The target is a DUF6650 family protein from an unclassified Bradyrhizobium, and the sequence shown may be one domain of it. The binder is a 93-residue minibinder. Nothing here has been measured in a laboratory: the structures and the binding outcomes are all computed predictions.

Target sequence: MASHGKKVRVKSVSLSVLGFGGGVGWEISDAEQKAVQGLIAYLEDRRILFNTPDQQMREKADPSVDDIRSECTDVIGKLDSKSPAEAAVRGIRRACHQFLSEIGGPGRNEADFYLALGELRGAVGLHVAALSQAYNVGVEDQLARILPKDD

The site lies mostly on target helices, with a few loop residues at its edges. Leu115, Ala111, Ala116 and Leu126 offer greasy surface, Gly118 and Gly122 leave shallow ground, and Tyr114 adds an aromatic ring. Around them sit the acids Glu102, Glu110, Asp112 and Glu119. The binder meets this surface with its second and third helices.

Starting binder sequence: MDEFDEVIKRVADRLRKILEEVKEKFKGQKHYDEDEVDAAIDELQQYLENILTSLPDFIEANGDDEEDEEEFEEAFEKRVEKKIKKFLKRLGR

Modelled complex:
Amino acid sequence: MASHGKKVRVKSVSLSVLGFGGGVGWEISDAEQKAVQGLIAYLEDRRILFNTPDQQMREKADPSVDDIRSECTDVIGKLDSKSPAEAAVRGIRRACHQFLSEIGGPGRNEADFYLALGELRGAVGLHVAALSQAYNVGVEDQLARILPKDD
Amino acid sequence: MDEFDEVIKRVADRLRKILEEVKEKFKGQKHYDEDEVDAAIDELQQYLENILTSLPDFIEANGDDEEDEEEFEEAFEKRVEKKIKKFLKRLGR
């Protein structure tokens, strides 16, 4: 079963922004599948995305998010420029850019930091859910915490 | 935790009302496409609800007092207003 492999039920999301047509309507190459699997595995190792924030995380948030941005750039280079997967990864990278531009470091209002982090986690979670659904790639429990919830 | 649930419910109810107002504004436009607007509203709603999930993390880090909760709500509402303005501009409003 999908225990762990651990497949978290992915909430249906609007795919009109991401280019996925209500299911997989494009051919998935081995290279594209591997790139998506690699990105999700990479994100599962990024504690900034799912751990309870503390002072250490706040102090290291900028370099941590910049690492994610850089990985997204590498993954984009492995994807077809018209691929819906490329669009989703560009969405993750854009969320990283926004976090870095709005919240530059620990000197800011605490509420603004947590809201910006929540915004980052929500945007990443949306795109990860779309990739997980479209490529049938499981997401580990810790990263699954940021995926859209079923109500 | 029950206190936080009520804050979340209050803010979620306000978001729902705001999104209804946004949709009604678009219904009055000459080039209204209901399916396109409904999809965009759903996207905006999901985006704002995801931001709201940061409240428990904020409270855990800063404690459960009324002053900190008010600070969070004010910052959240300011961010919501910015996002709605950008959203309306993206849709050509």

Each trial below applies one or more swaps to the parent sequence, meaning the best design so far. A swap set that improves the prediction becomes part of the next parent sequence; otherwise the parent stays as it is.

Problem: The first trial takes serine 54 to glycine. Ser54, on the binder's helix 2, packs against the target's Tyr114. In what direction, if any, would this move predicted binding?

Solution: Upward, by prediction, so Gly54 joins the parent sequence. Glycine makes only slight contact with Tyr114 and Gly118, but the binder's Ile51 now reaches Leu115 and its Ala75 reaches Ala111. Perhaps the smaller residue lets its neighbors sit better.

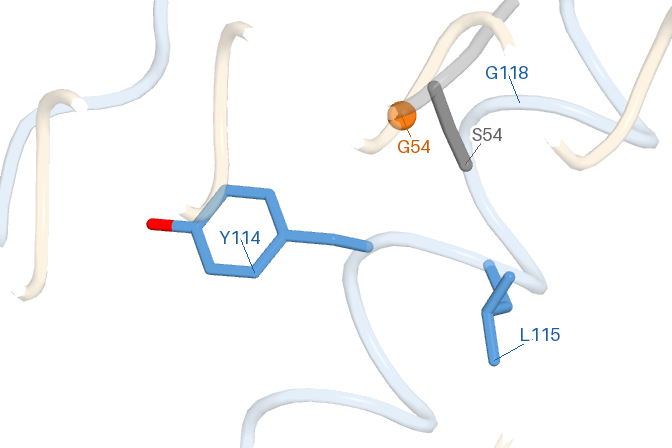
Serine 54 to glycine, near the target's Tyr114, Leu115 and Gly118, with the old side chain in gray, the new one in orange and the target's residues in blue. The close-ups each come from a single predicted structure, whose polar contacts are dashed; the description keeps to bonds found in a majority of the models.

Problem: Trial 2 combines glutamine 46 to histidine, tyrosine 47 to isoleucine and lysine 83 to threonine. Tyr47 packs on the target's Glu119; Gln46 and Lys83 have no lasting target contact. Would the variant be a stronger or a weaker candidate for binding?

Solution: Stronger, the model predicts, and all three swaps are kept. The binder settles into a shifted position. The His46 side chain hydrogen-bonds to the backbone of Gly122 and Ile146 and packs among Gly122, Leu126, Leu147 and Pro148. Ile47 packs on Leu126, a greasy match, and Thr83 hydrogen-bonds to Glu119. Elsewhere, Arg79 gains a salt bridge with Asp112 and Lys86 one with Glu119. The three swaps arrive together, so none can claim the gain.

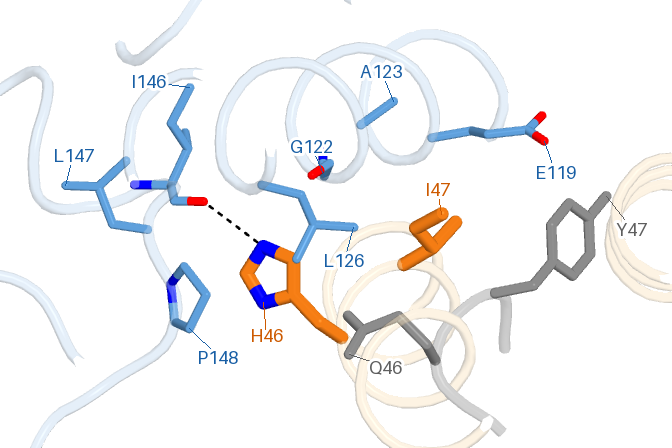
Glutamine 46 to histidine and tyrosine 47 to isoleucine, near the target's Glu119, Gly122, Ala123, Leu126, Ile146, Leu147 and Pro148.

Problem: Trial 3 takes phenylalanine 58 to tyrosine. Phe58, on helix 2, packs against the target's Glu110, Ala111 and Tyr114. Characterise the predicted binding outcome.

Solution: Improved binding, by prediction, and Tyr58 is carried forward. It packs on the same three residues, so the contacts do not explain the gain. Tyrosine keeps the aromatic ring and adds a polar hydroxyl, which may suit a spot that is partly greasy and partly charged.

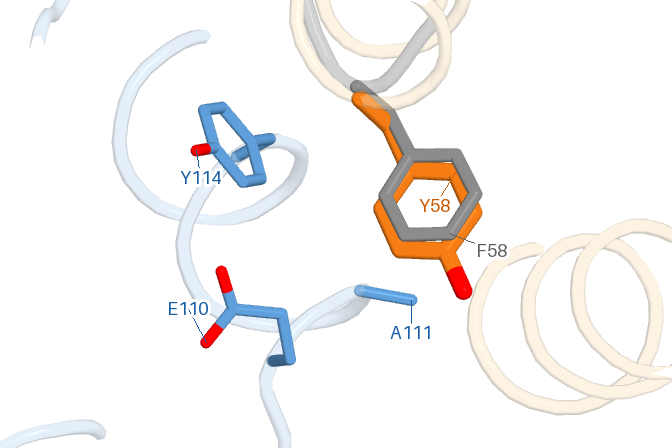
Phenylalanine 58 to tyrosine, near the target's Glu110, Ala111 and Tyr114.

Problem: Trial 4 pairs phenylalanine 72 to leucine with arginine 79 to leucine, both on helix 3. Phe72 packs on the target's Leu115. Arg79 forms salt bridges with Glu102, Asp112 and Glu119 and packs on Leu115 and Ala116. What does the pair do to the predicted strength of the complex?

Solution: It weakens it greatly in the prediction, and the parent sequence stands. Leu72 still packs on Leu115, while Leu79 touches only Leu115 and Glu119. Ala75 loses Ala111, and Thr83 loses Glu119. An uncharged leucine cannot pair with the acids, a likely factor, though this trial alone cannot divide the blame.

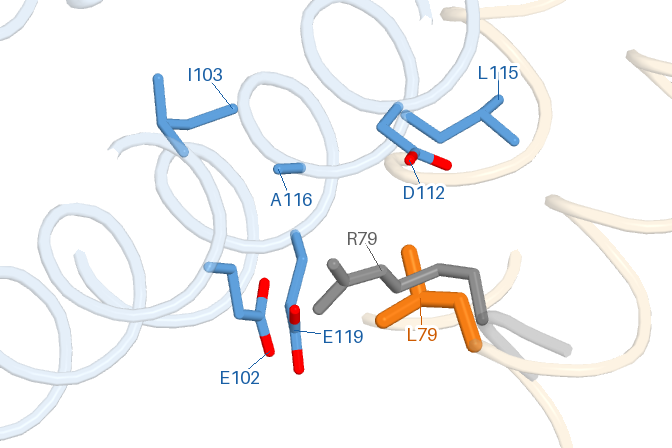
Arginine 79 to leucine, near the target's Glu102, Ile103, Asp112, Leu115, Ala116 and Glu119.

Problem: Trial 5 makes arginine 79 to leucine by itself, with the same three salt bridges and the same packing at stake. Is the variant an improvement over the parent sequence for predicted binding?

Solution: No, it is a large step backward in the prediction, and Arg79 stays. Leu79 keeps only Leu115. Ala75 and Thr83 lose their contacts as before, while Asn62 gains packing on Glu110. This swap alone is enough for a steep fall, probably because three target acids lose their positive partner.

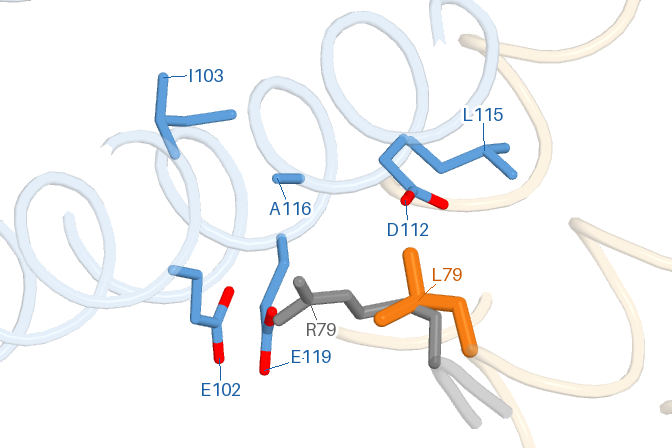
Arginine 79 to leucine as a single swap, near the target's Glu102, Ile103, Asp112, Leu115, Ala116 and Glu119.

Problem: Trial 6 joins asparagine 50 to tyrosine, threonine 83 to proline and arginine 90 to glutamate. Asn50 packs on the target's Gly118 and Gly122, Thr83 hydrogen-bonds to Glu119, and Arg90 lies near the target's Arg94, a like charge. Would you expect the set to help this binder engage the target?

Solution: No, it should hinder engagement severely, by prediction, and the parent is unchanged. The model cannot settle on a placement for this variant, so no new contacts can be read. Proline often disrupts a helix, which may contribute at position 83, but the three swaps cannot be separated.

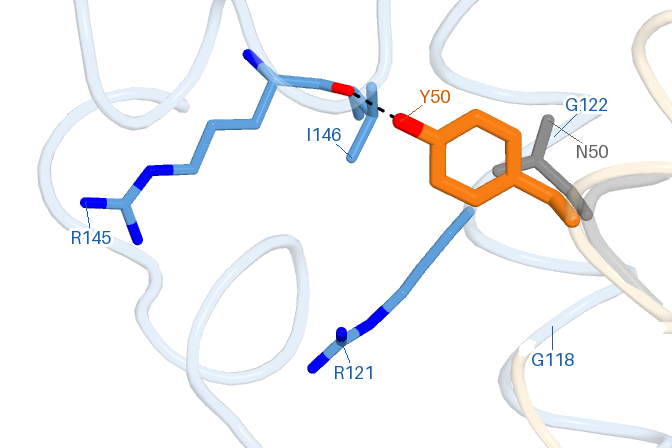
Asparagine 50 to tyrosine, near the target's Gly118, Arg121, Gly122, Arg145 and Ile146.

Problem: Trial 7 brings glutamate 71 to glycine, arginine 79 to tyrosine and lysine 82 to glutamate. Glu71 packs on the target's Ala111, Arg79 holds its three acids, and Lys82 only grazes Glu102. In what direction, if any, would this move predicted binding?

Solution: Sharply downward, by prediction, so nothing is kept. Tyr79 packs on Leu115 but forms no salt bridge, and Gly71 and Glu82 find no lasting contact. The binder shifts, Ile47 trades Leu126 for Gly122, and His46 loses its bond to the Gly122 backbone. Loss of positive charge at 79 is a probable cause, with the other swaps' shares unknown.

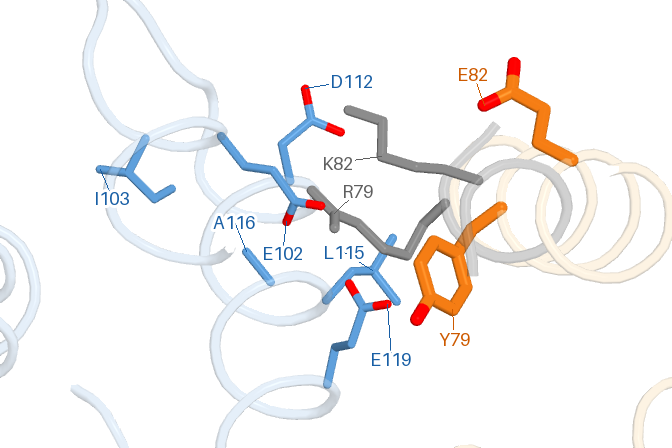
Arginine 79 to tyrosine and lysine 82 to glutamate, near the target's Glu102, Ile103, Asp112, Leu115, Ala116 and Glu119.

Problem: Trial 8 pairs alanine 75 to lysine with lysine 86 to arginine. Ala75 packs on the target's Ala111; Lys86 forms salt bridges with Glu102 and Glu119. Would the variant be a stronger or a weaker candidate for binding?

Solution: Neither; it is predicted to be about equivalent, and the parent stays. Lys75 forms a salt bridge with Asp112 and packs there and on Asn109. Arg86 hydrogen-bonds to Gln98 and keeps Glu119 but not Glu102. Meanwhile Arg79 loses Asp112 and Ala61 loses Tyr114, so gains and losses may cancel.

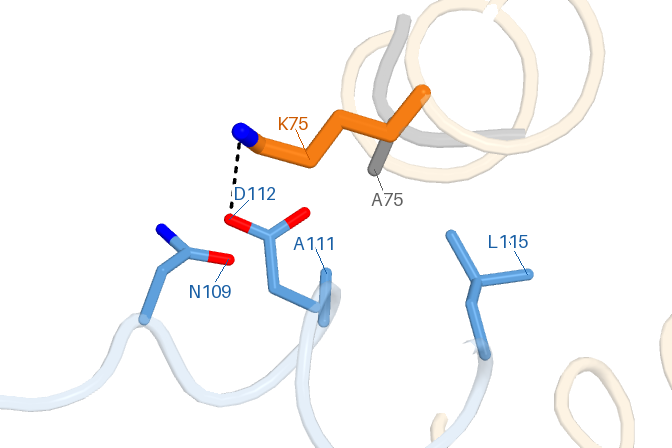
Alanine 75 to lysine, near the target's Asn109, Ala111, Asp112 and Leu115.

Problem: Trial 9 combines tyrosine 58 to isoleucine, glutamate 71 to threonine and lysine 86 to asparagine. Tyr58 packs on the target's Glu110, Ala111 and Tyr114, Glu71 on Ala111, and Lys86 pairs with Glu102 and Glu119. Characterise the predicted binding outcome.

Solution: Badly impaired binding, by prediction, and none of the swaps is adopted. Ile58 packs on Ala111, Tyr114 and Leu115 but leaves Glu110. Thr71 holds nothing, and Asn86 merely brushes Gln98. Lys82 picks up Glu102, yet Phe72 and Ala75 lose their packing. Losing an aromatic ring and a positive charge may both matter; the trial cannot weigh them.

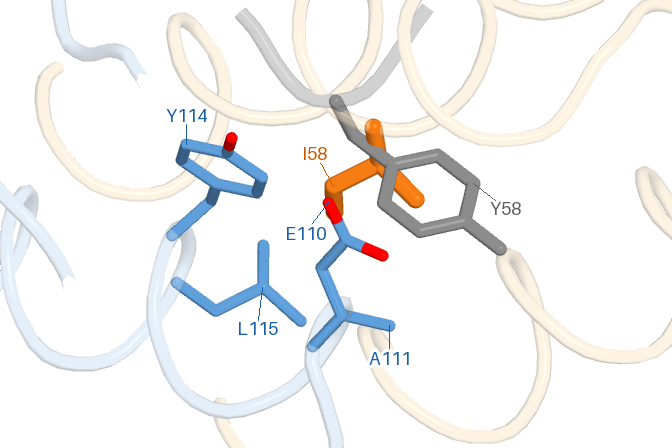
Tyrosine 58 to isoleucine, near the target's Glu110, Ala111, Tyr114 and Leu115.

Problem: Trial 10 sets alanine 75 to lysine beside arginine 79 to leucine. Ala75 packs on the target's Ala111, and Arg79 serves Glu102, Asp112 and Glu119. What does the pair do to the predicted strength of the complex?

Solution: It weakens it in the prediction, and the parent remains. Lys75 forms a salt bridge with Asp112 and a hydrogen bond to Asn109, and Lys82 pairs with Glu102. Leu79 keeps only Leu115, while Thr83 loses Glu119. The new positive contacts seem to replace only part of what Arg79 provides.

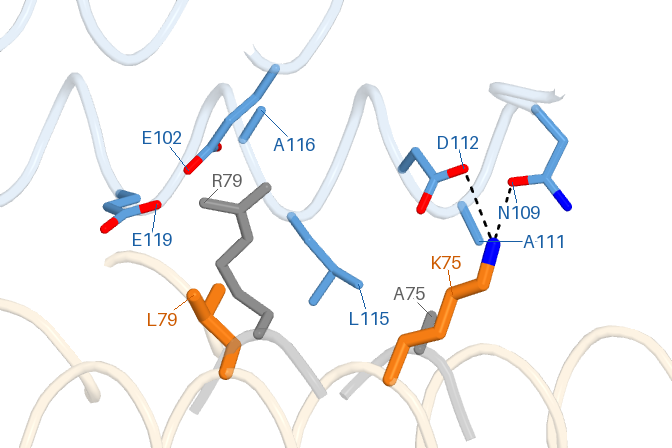
Arginine 79 to leucine and alanine 75 to lysine, near the target's Glu102, Asn109, Ala111, Asp112, Leu115, Ala116 and Glu119.

Problem: Trial 11 takes lysine 86 to arginine alone. Lys86, on helix 3, forms salt bridges with the target's Glu102 and Glu119. Is the variant an improvement over the parent sequence for predicted binding?

Solution: No, it is predicted to be on par, so Lys86 stays for now. Arg86 keeps both salt bridges and adds a hydrogen bond and packing at Gln98. The positive charge is the same, which may be what counts most here.

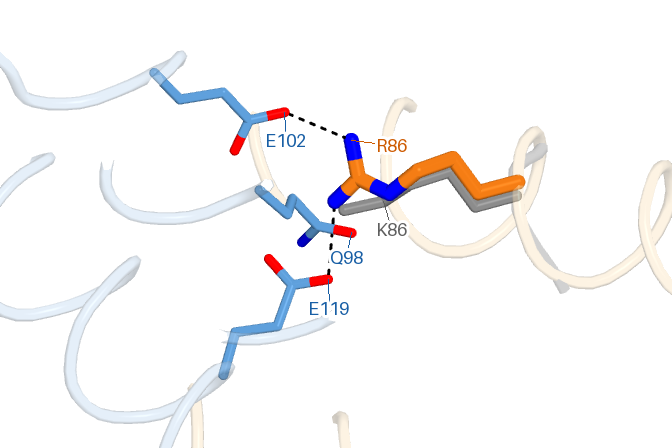
Lysine 86 to arginine, near the target's Gln98, Glu102 and Glu119.

Problem: Trial 12 takes aspartate 64 to proline, in the loop between helices 2 and 3. Asp64 has no lasting target contact. Would you expect the swap to help this binder engage the target?

Solution: No, it should strongly hinder engagement, by prediction, and Asp64 stays. Pro64 touches nothing either, but the whole binder shifts: His46 loses the Gly122 backbone, and Ile47 leaves Leu126 for Gly122. Rigid proline may change how the loop sets the two helices.

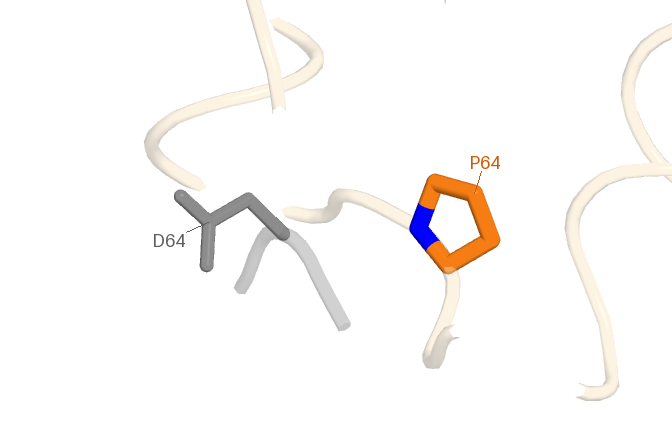
Aspartate 64 to proline, with the old binder laid onto the new pose and no target residue close enough to be drawn.

Problem: Trial 13 joins glutamate 36 to aspartate, glutamate 43 to arginine and glutamate 71 to aspartate. Glu36 grazes the target's Val17, Glu43 packs on Val17 and Leu126, and Glu71 packs on Ala111. In what direction, if any, would this move predicted binding?

Solution: Far downward, by prediction, and the parent is untouched. Arg43 keeps the contacts of Glu43, but Asp36 and Asp71 hold none. Phe72 loses Leu115 and Ala75 loses Ala111, though Lys82 gains Glu102. Aspartate is shorter than glutamate, which may explain the lost reach; which swap does the damage is unclear.

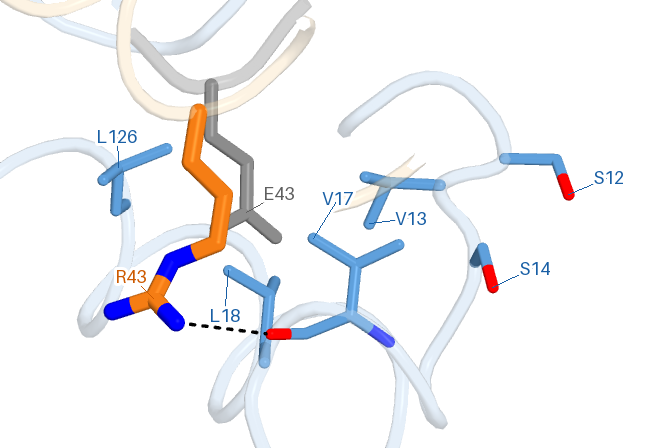
Glutamate 43 to arginine, near the target's Ser12, Val13, Ser14, Val17, Leu18 and Leu126.

Problem: Trial 14 pairs alanine 39 to leucine with isoleucine 51 to leucine, both on helix 2. Ala39 lies loosely near the target's Ser14; Ile51 packs on Leu115 and Glu119. Would the variant be a stronger or a weaker candidate for binding?

Solution: Weaker, the model predicts, so both old residues remain. Leu39 packs on Ser14, and Leu51 keeps both of its contacts. Glu71 and Lys82 even gain polar partners, while Glu43 loses Val17. The contacts do not clearly explain the decline.

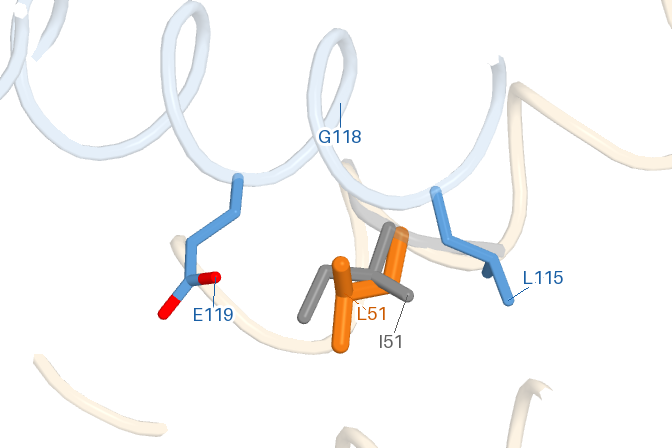
Isoleucine 51 to leucine, near the target's Leu115, Gly118 and Glu119.

Problem: Trial 15 combines aspartate 33 to threonine with lysine 86 to arginine. Asp33 sits in a loop without lasting target contact; Lys86 pairs with the target's Glu102 and Glu119. Characterise the predicted binding outcome.

Solution: Improved binding, by prediction, and both swaps enter the parent sequence. Arg86 keeps its two acids and adds Gln98, just as it does alone in trial 11, where the prediction does not move. That points to Thr33, or to the pairing, but Thr33 touches nothing on the target and the contacts give no reason.

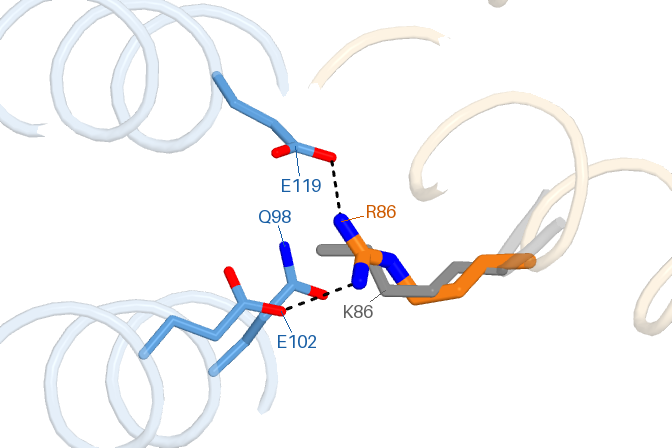
Lysine 86 to arginine, made together with aspartate 33 to threonine, near the target's Gln98, Glu102 and Glu119.

Problem: Trial 16 brings lysine 25 to glutamate, glutamate 36 to glutamine and arginine 79 to leucine. Lys25 and Glu36 have no lasting target contact, while Arg79 holds Glu102, Asp112 and Glu119. What does the set do to the predicted strength of the complex?

Solution: It weakens it in the prediction, and the parent stands. Glu25 and Gln36 still touch nothing, and Leu79 packs only on Leu115 and Glu119. The lost salt bridges are the likeliest reason, in keeping with trial 5.

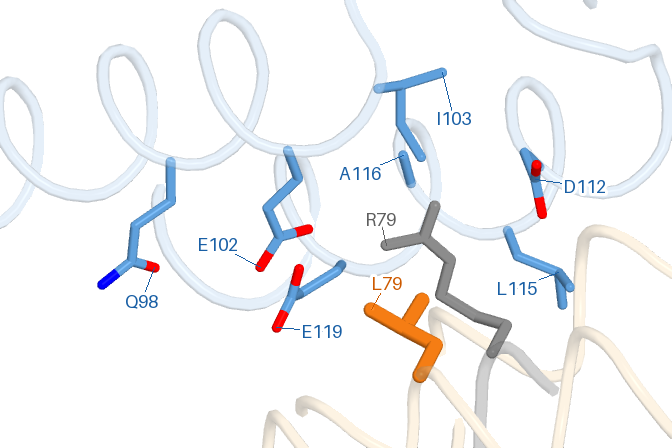
Arginine 79 to leucine, near the target's Gln98, Glu102, Ile103, Asp112, Leu115, Ala116 and Glu119.

Problem: Trial 17 combines glutamate 36 to glutamine, arginine 79 to leucine and lysine 82 to arginine. Glu36 has no lasting contact, Arg79 pairs with its three acids, and Lys82 only grazes the target's Glu102. Is the variant an improvement over the parent sequence for predicted binding?

Solution: No, it is a large step backward in the prediction, and nothing is adopted. Arg82 forms a salt bridge with Glu102, and Gln36 packs on Val17. Leu79 keeps Leu115 and Glu119 by packing alone, and Arg86 loses its hydrogen bond to Gln98. One new charge pair apparently does not make up for Arg79.

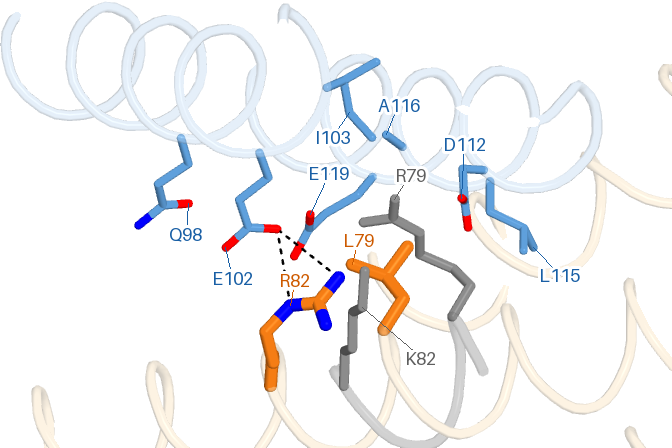
Arginine 79 to leucine and lysine 82 to arginine, near the target's Gln98, Glu102, Ile103, Asp112, Leu115, Ala116 and Glu119.

The best design overall is therefore the parent sequence formed in trial 15. It carries Thr33, His46, Ile47, Gly54, Tyr58, Thr83 and Arg86, and it is predicted to bind far better than the starting design.

Final binder sequence: MDEFDEVIKRVADRLRKILEEVKEKFKGQKHYTEDEVDAAIDELQHILENILTGLPDYIEANGDDEEDEEEFEEAFEKRVEKTIKRFLKRLGR

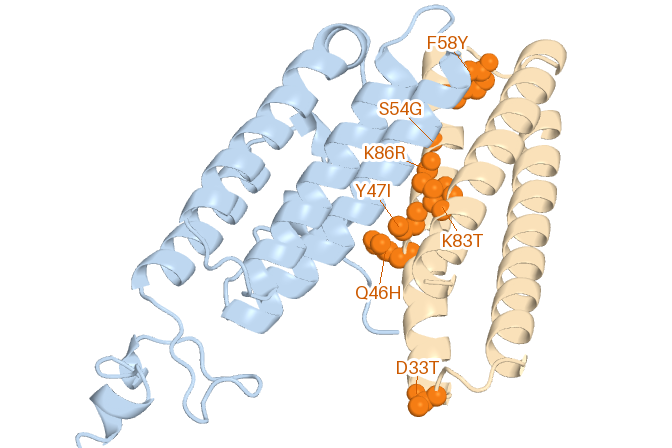
The whole final complex, with the target in pale blue, the binder in pale orange and the side chains that differ from the start as orange spheres.

What does this target want from a binder? Above all, the predictions favor a long, positive side chain at position 79, facing Glu102, Asp112 and Glu119. Leucine there loses every time, including alone, and tyrosine loses in company. Position 86 also favors positive charge: lysine and arginine are predicted to be equivalent, while asparagine appears only in a losing set.

Position 58 favors an aromatic side chain against Glu110, Ala111 and Tyr114, with tyrosine ahead of phenylalanine. Position 54 favors tiny glycine over serine. Histidine 46, isoleucine 47 and threonine 83 work as a group near Gly122, Leu126 and Glu119, but their separate shares are unknown. Phe72, Phe76 and Ile51 supply greasy packing on Leu115.

The predictions advise against proline in the loop at 64, and more doubtfully at 83, where it is tested only in company. Replacing Glu71 also looks risky, though each attempt comes with other swaps. Finally, a new contact is no guarantee: several variants gain salt bridges and are still predicted to bind worse.